Researcher: A histidine on one of the target's helices stands at this site, ringed by greasy and polar side chains. The target is a cyanobacterial Crp/Fnr family transcriptional regulator, and the binder is a nanobody.

Target: MTVSSANVPAIAIEAIVQRIFAFRQITPLDRRLLKSAMLSANRLNEKDRCQINRVHQGIQDGLILVVE

Starting nanobody: QVQLVESGGGSVQAGGSLRLSCAASGKTFSIKSVGWFRQAPGKEREGVAALLTGFGFDYYADSVKGRFTVSLDNAKNTVYLQMNSLKPEDTALYYCAAAVRIRGRVLSPSSYDYWGQGTQVTVSA

The predicted pose of the binder on its target:
């Protein structure tokens, strides 16, 4: 089971990030899921960290709209 | 290169309040996360609060939830830590830290690139 915790967050985050970039929007559910992932020790692999940083940059650059 | 300067530390009686400031300068546009950490004598440095600046996510250690609030003033490039209902166990040297990449584990010192010199908070009974 040690491998399963890393796989589950990785799959969920990638799907969330793909939707965010496809629609150029981040929803309240997306925000809750991403927020919780930042506390999880060793639950973010390198690919997920890269994707989260891309989303953060997109928000700062005005390319991604934060939907309330 | 990012420079961080903390201020606002001091002595206060239990139940009191203090507001710490962390003024950032340099390449501040690159900052994605700011964290507040503290270290009491004989203890390891521990995360207190953090803010992901673009997302607006705030995080707190369980020991400070409901008492401490982190906030950002973009116009001043300054992050604040409002500390209410202070207890003697909050006595520590408080540090501001910044990261230019989000690495997860936002309350871990290892996730941060730049560090201030610290400001002392002393809470007497």
């Amino acid at each position: 089971m040690t491998v399963s915790s890393a796989n589950v967050p990785a799959i969920a985050i990638e799907a969330i990030v793909q939707r965010i970039f496809a629609f150029r929007q981040i929803t309240p559910l997306d925000r809750r899921l991403l927020k919780s992932a930042m506390l999880s020790a060793n639950r973010l692999n390198e690919k997920d960290r890269c994707q989260i940083n891309r989303v953060h940059q997109g928000i700062q650059d005005g390319l991604i709209l934060v939907v309330e | 290169q990012v420079q961080l300067v903390e201020s606002g530390g001091g002595s206060v009686q239990a139940g009191g309040s203090l507001r710490l400031s962390c003024a950032a300068s340099g390449k501040t546009f690159s900052i994605k996360s700011v964290g507040w950490f503290r270290q009491a004598p004989g203890k390891e440095r521990e995360g207190v609060a953090a803010l992901l600046t673009g997302f607006g996510f705030d995080y707190y250690a369980d020991s400070v939830k409901g008492r401490f609030t982190v906030s950002l003033d973009n116009a001043k490039n300054t992050v604040y830590l409002q500390m209410n209902s202070l207890k003697p166990e909050d006595t520590a040297l408080y540090y501001c830290a910044a990261a230019v990449r989000i690495r997860g584990r936002v309350l871990s010192p290892s996730s941060y690139d730049y560090w201030g010199q610290g400001t002392q908070v002393t809470v007497s009974a």

How do they meet?

Modeller: Structures and binding effects here are all model predictions, with no assay behind them. Numbering each chain sequentially, the histidine is His56, touched by binder Lys32 in CDR1, Gly54 and Phe55 in CDR2, and Ile102 in CDR3. Binder residues 57 to 59 lie against the helix bearing target Lys35. Each step changes the nanobody and is compared with the reference, the best design so far.

Researcher: What comes of p.Lys32Leu, p.Gly54Leu, p.Tyr59Gly and p.Arg101Gln together?

Modeller: The variant is predicted to bind worse, and has no reliable placement. Leucine cannot reproduce Lys32's hydrogen bond to target Gln57, and glycine lacks Tyr59's ring, but no single change can be blamed.

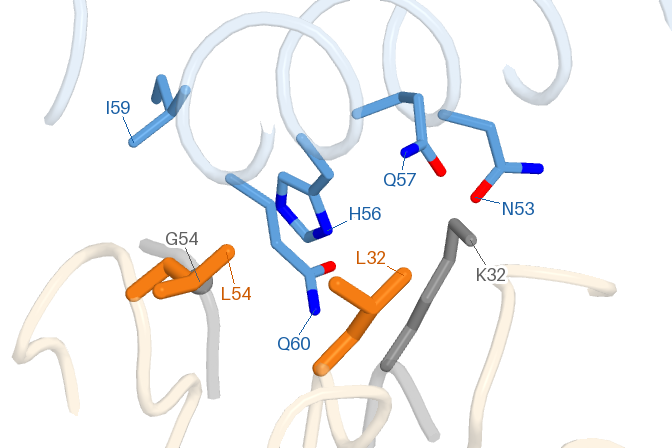
p.Lys32Leu and p.Gly54Leu near target His56 and Gln57, with old side chains gray, new ones orange and target residues blue. Only one of the repeated predictions is pictured each time, with dashes for its possible hydrogen bonds; the discussion ignores those that don't recur across predictions.

Researcher: And p.Asp58Asn with p.Tyr59Arg?

Modeller: Predicted binding is far worse, with the pose uncertain. Asp58 forms a salt bridge with target Lys35. Neutralizing it while adding a positive charge next door plausibly makes that lysine unwelcome.

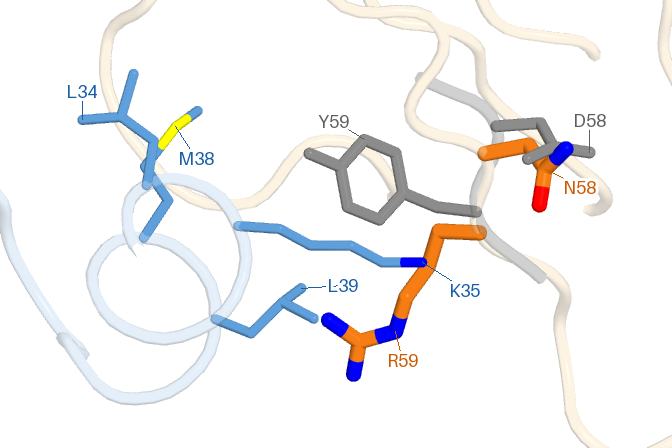
p.Asp58Asn and p.Tyr59Arg beside target Lys35, Met38 and Leu39.

Researcher: In CDR3, what about p.Ile102Thr and p.Arg105His?

Modeller: That pair is predicted to bind far worse, without a dependable pose. Ile102 rests against target Ile52 and His56, and threonine offers less hydrocarbon. Arg105 bonds to target Met38 backbone to backbone, so its side chain's role is unclear.

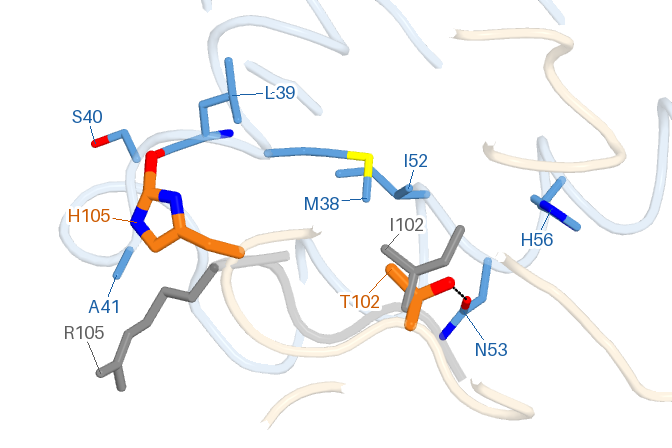
p.Ile102Thr and p.Arg105His with target Met38, Ile52 and His56.

Researcher: Next, p.Phe57Pro with p.Arg101Asn?

Modeller: The model predicts far worse binding and cannot settle the complex. Phe57 covers target Arg31, Leu34 and Lys35, whereas Arg101 only grazes the target. Losing the ring and constraining the backbone with proline is the likelier cause.

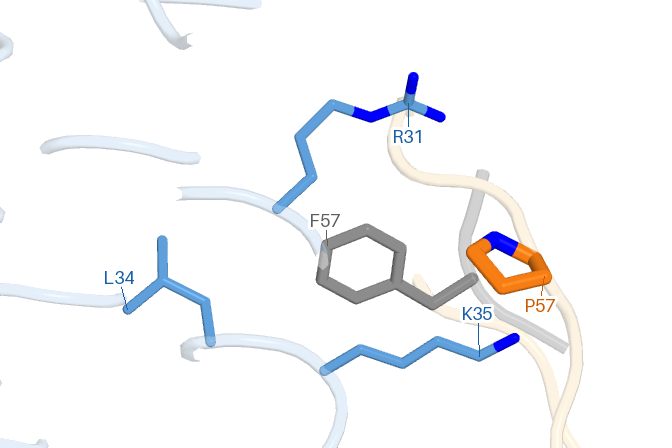
p.Phe57Pro, laid onto the earlier pose, by target Arg31, Leu34 and Lys35.

Researcher: What does p.Phe55Trp do alone?

Modeller: It is predicted to bind worse, with no trustworthy pose. Phe55 nestles among target Ile26, Ile52, Val55, His56 and Ile59. That largely hydrophobic pocket may fit a phenyl ring too closely to accept an indole.

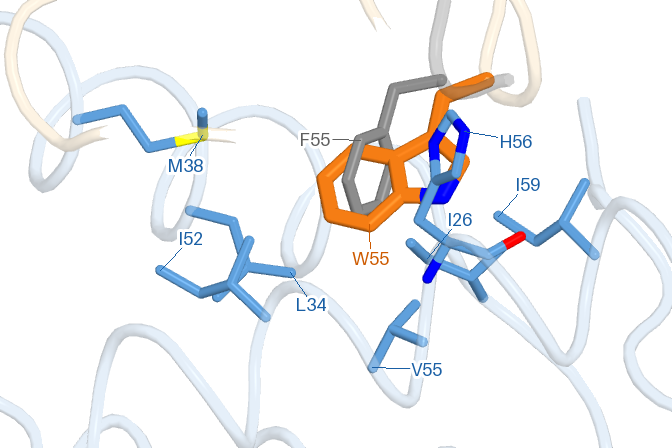
p.Phe55Trp among target Ile26, Ile52, Val55, His56 and Ile59.

Researcher: And p.Thr53Leu?

Modeller: Predicted binding is about the same, so the reference stays. Threonine skims target His56 and Gln60, and leucine skims just His56, suggesting a peripheral position.

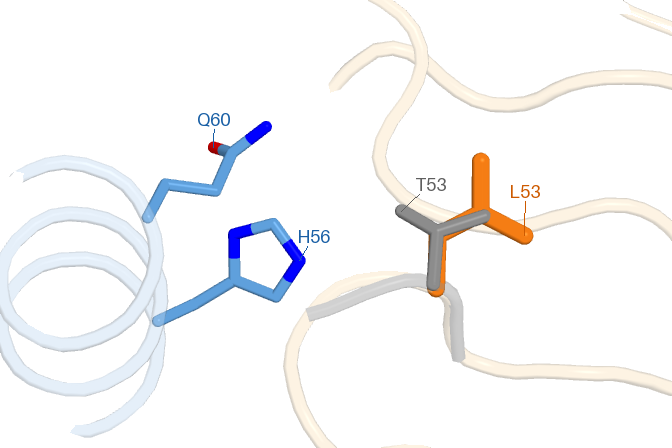
p.Thr53Leu near target His56 and Gln60.

Researcher: How does p.Gly104Pro fare?

Modeller: It is predicted to bind worse, and its placement is doubtful. Gly104 only brushes target Met38 and Leu44, so contacts explain little. Proline may forbid a bend that CDR3 needs.

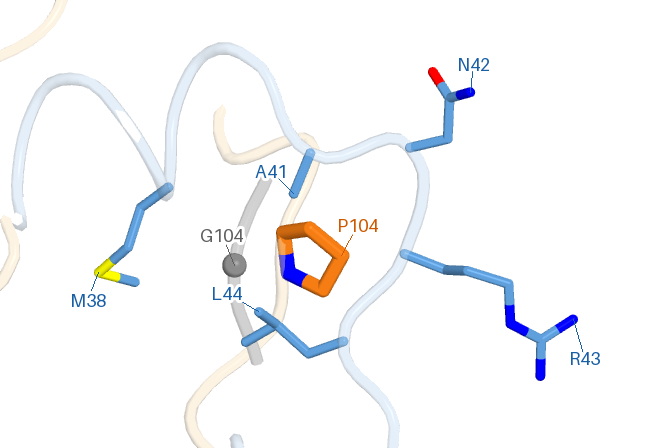
p.Gly104Pro by target Met38 and Leu44.

Researcher: What about p.Tyr59Asn?

Modeller: Worse binding is predicted. Tyrosine hydrogen-bonds to the backbone of target Lys35 and lies against Lys35, Met38 and Leu39. Asparagine keeps only the Leu39 contact, apparently lacking the ring's reach and surface.

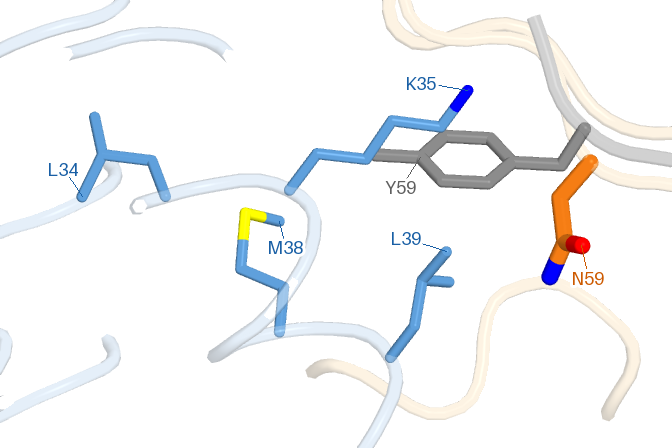
p.Tyr59Asn beside target Lys35, Met38 and Leu39.

Researcher: And p.Gly54Asn?

Modeller: This is predicted to bind worse, with no firm pose. Gly54's backbone hydrogen-bonds to target His56, and a side chain may disturb that close approach or the loop's turn.

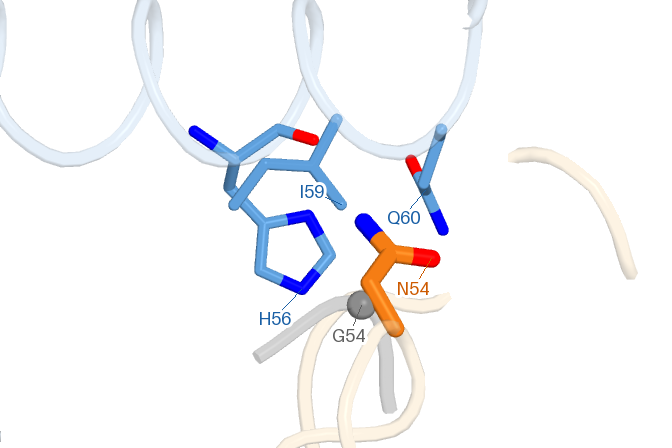
p.Gly54Asn, laid onto the earlier pose, near target His56, Ile59 and Gln60.

Researcher: What happens with p.Gly54His plus p.Asp58Asn?

Modeller: The pair is predicted to bind far worse, and the geometry is unresolved. It adds bulk beside target His56 and removes the charge facing target Lys35. Either or both could be responsible.

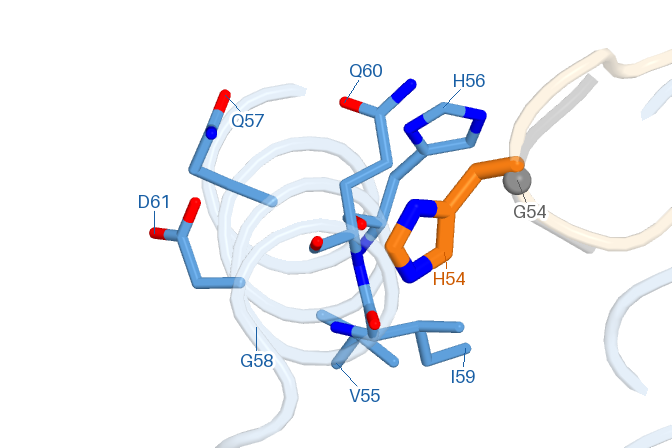
p.Gly54His, laid onto the earlier pose, near target His56, Ile59 and Gln60.

Researcher: And p.Tyr59Arg by itself?

Modeller: Alone, it is predicted to bind far worse, with no credible pose, so it hurts even with Asp58 intact. As with asparagine, the ring is gone, and repulsion from target Lys35 may add to the cost.

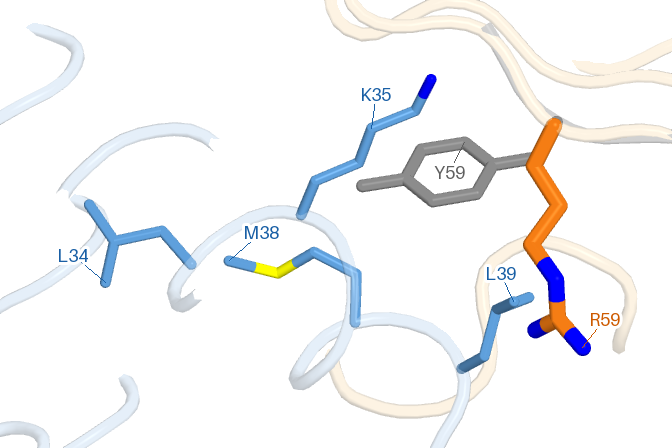
p.Tyr59Arg, laid onto the earlier pose, by target Lys35, Met38 and Leu39.

Researcher: What about p.Phe29Ser, p.Lys32Arg, p.Arg105Gly and p.Val106Arg?

Modeller: This design is predicted to bind better and becomes the reference. Ser29 makes a backbone hydrogen bond to target Gln60, which phenylalanine merely grazed. Arg32 keeps lysine's partners, target His56 and Gln57, and adds Asn53, as suits a guanidinium group with several donors. Arg106 bonds to the backbone of target Met38 and Ala41, where valine hardly reached. Some contacts go, including the backbone bonds from binder positions 54 and 105. Credit belongs to the set.

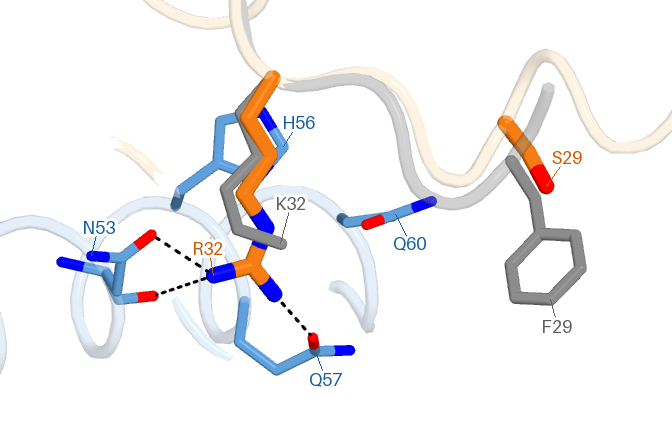
p.Lys32Arg and p.Phe29Ser with target Asn53, His56, Gln57 and Gln60.

Researcher: From there, p.Arg32Lys, p.Phe55Leu, p.Ile102Tyr and p.Arg106Gly?

Modeller: Together they are predicted to bind worse. Lys32 loses arginine's hydrogen bonds, and Gly106 has no lasting contact. Leu55 gives up target Ile26, Ile52 and Val55, again suggesting the pocket suits phenylalanine. Tyr102 gains a hydrogen bond to target His56, seemingly too little to compensate.

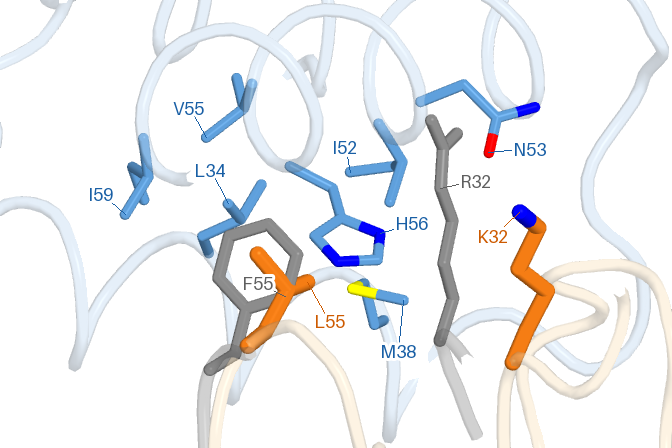
p.Phe55Leu and p.Arg32Lys around target Ile52, Asn53, Val55 and His56.

Researcher: And p.Arg101Glu with p.Arg103Leu?

Modeller: Better binding is predicted, and both carry forward. Arg103 scarcely met the target, whereas Leu103 lies along target Arg43 and Arg49 and bonds backbone to backbone with Leu44. Glu101 trades firm contact with target Asn53 for a light touch on Asn53 and Arg49. Removing positive charges near target arginines probably helps, though the two changes aren't separated.

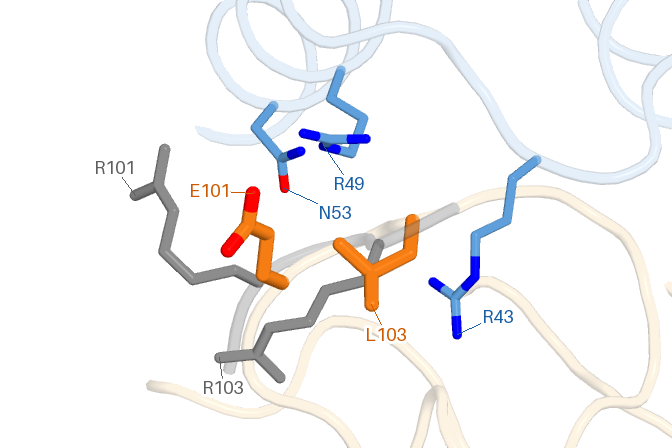
p.Arg103Leu and p.Arg101Glu near target Arg43, Arg49 and Asn53.

Researcher: What does p.Ser111Asp do?

Modeller: It is predicted to bind better, giving a new reference. Serine's hydrogen bond to target Arg43 becomes a salt bridge, so complementary charge is the likely reason. Binder Gly105 also gains a backbone bond to target Met38, although binder Arg106 now sits close to the like-charged Arg43.

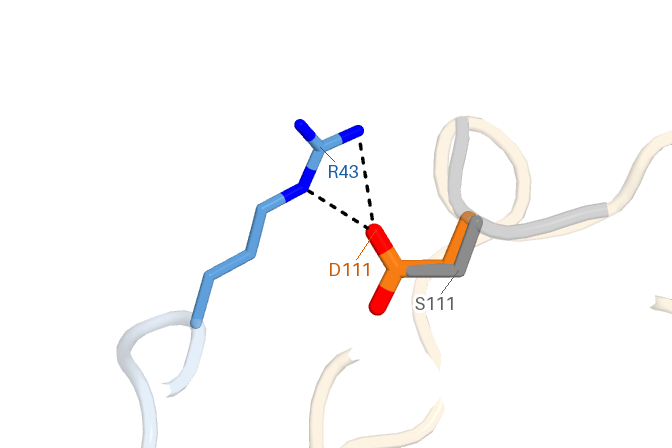
p.Ser111Asp beside target Arg43.

Researcher: Then p.Ser33Ile with p.Ile102Tyr?

Modeller: The prediction is far worse binding. Neither residue at 33 makes steady contact. Tyr102 keeps target Ile52 but leaves His56 for Met38 and Leu44, while binder Leu103 loses its hold on target Arg43 and Leu44. The ring may displace the loop, though an indirect effect of Ile33 remains possible.

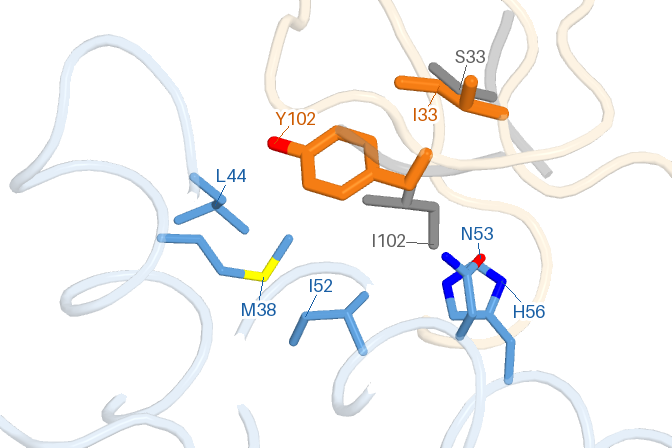
p.Ile102Tyr and p.Ser33Ile with target Met38, Leu44, Ile52 and His56.

Researcher: How about p.Arg32Gln and p.Ile102Leu?

Modeller: These are predicted to bind far worse. The shorter Gln32 loses the hydrogen bonds to target Asn53 and Gln57. Leu102 shifts from target His56 toward Met38 and Leu44 and drops its backbone bond to Asn53, hinting that shape matters as well as greasiness.

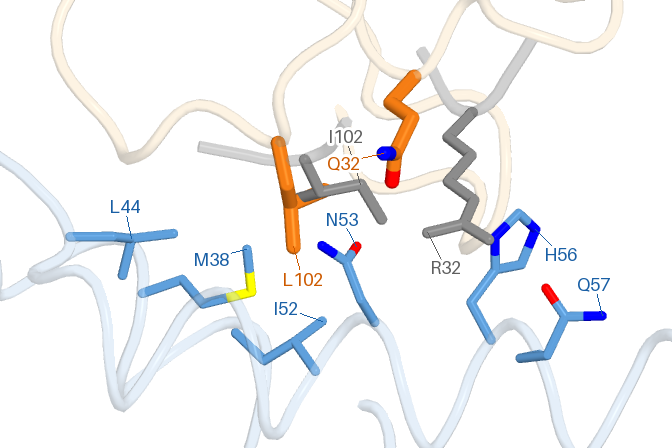
p.Ile102Leu and p.Arg32Gln with target Met38, Leu44, Asn53, His56 and Gln57.

Researcher: And p.Gly54Asp, p.Ile102Glu, p.Leu103Phe and p.Arg106Trp?

Modeller: The combination is predicted to bind far worse. Asp54 gains hydrogen bonds to target His56 and Gln60, and Phe103 preserves leucine's contacts. But Glu102 retains only target Ile52, a poor partner for a charge. Trp106 abandons target Ala41 for Lys35, Met38 and Leu39, possibly crowding binder Tyr59, which loses Lys35.

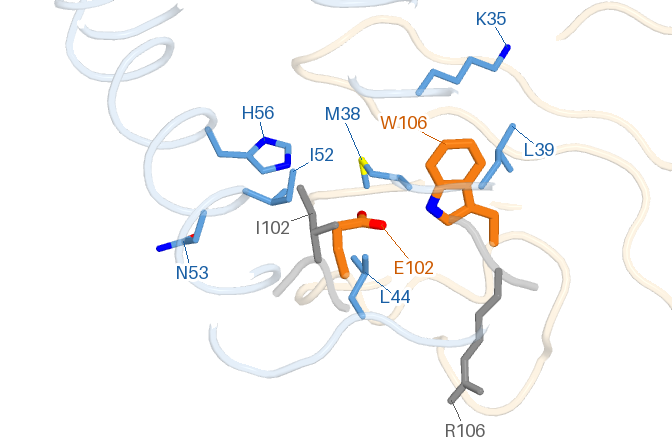
p.Ile102Glu and p.Arg106Trp with target Lys35, Met38, Leu39 and Ile52.

Researcher: Which design comes out best overall?

Modeller: The one carrying p.Phe29Ser, p.Lys32Arg, p.Arg101Glu, p.Arg103Leu, p.Arg105Gly, p.Val106Arg and p.Ser111Asp. It is predicted to bind far better than the start, with a confidently modelled interface in which Glu101 forms a salt bridge with target Arg49.

Final nanobody: QVQLVESGGGSVQAGGSLRLSCAASGKTSSIRSVGWFRQAPGKEREGVAALLTGFGFDYYADSVKGRFTVSLDNAKNTVYLQMNSLKPEDTALYYCAAAVEILGGRLSPSDYDYWGQGTQVTVSA

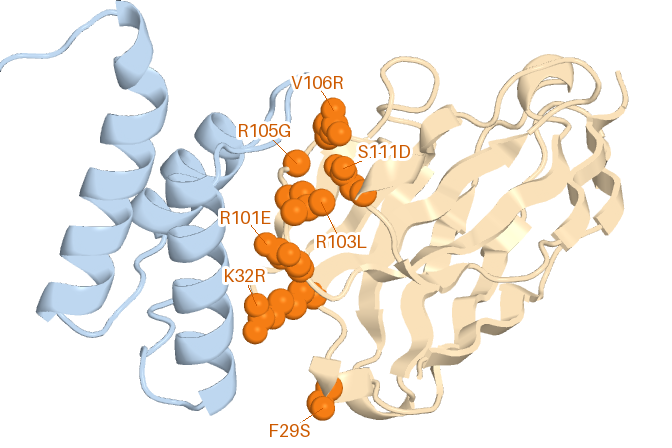
The final complex, target pale blue and binder pale orange, with side chains that differ from the start as orange spheres.

Researcher: So what does this target want from a binder?

Modeller: The predictions favor an aromatic CDR2, with Phe55 in the pocket beside target His56, and Phe57 and Tyr59 along the Lys35 helix, flanking an acidic Asp58. They favor a long hydrogen-bond donor, Arg32, for target Asn53 and Gln57, and Ile102 against target Ile52 and His56. Around target Arg43 and Arg49, they favor acids at binder 101 and 111 and leucine at 103, with Arg106 reaching the backbone of target Ala41. Among these, only Phe55, Tyr59 and Asp111 have support from single changes.

They argue against a side chain at binder 54, proline at 104, a bigger ring at 55, and a short polar or positive residue at 59. Every variant replacing Ile102 is also predicted to bind worse, though always alongside other changes.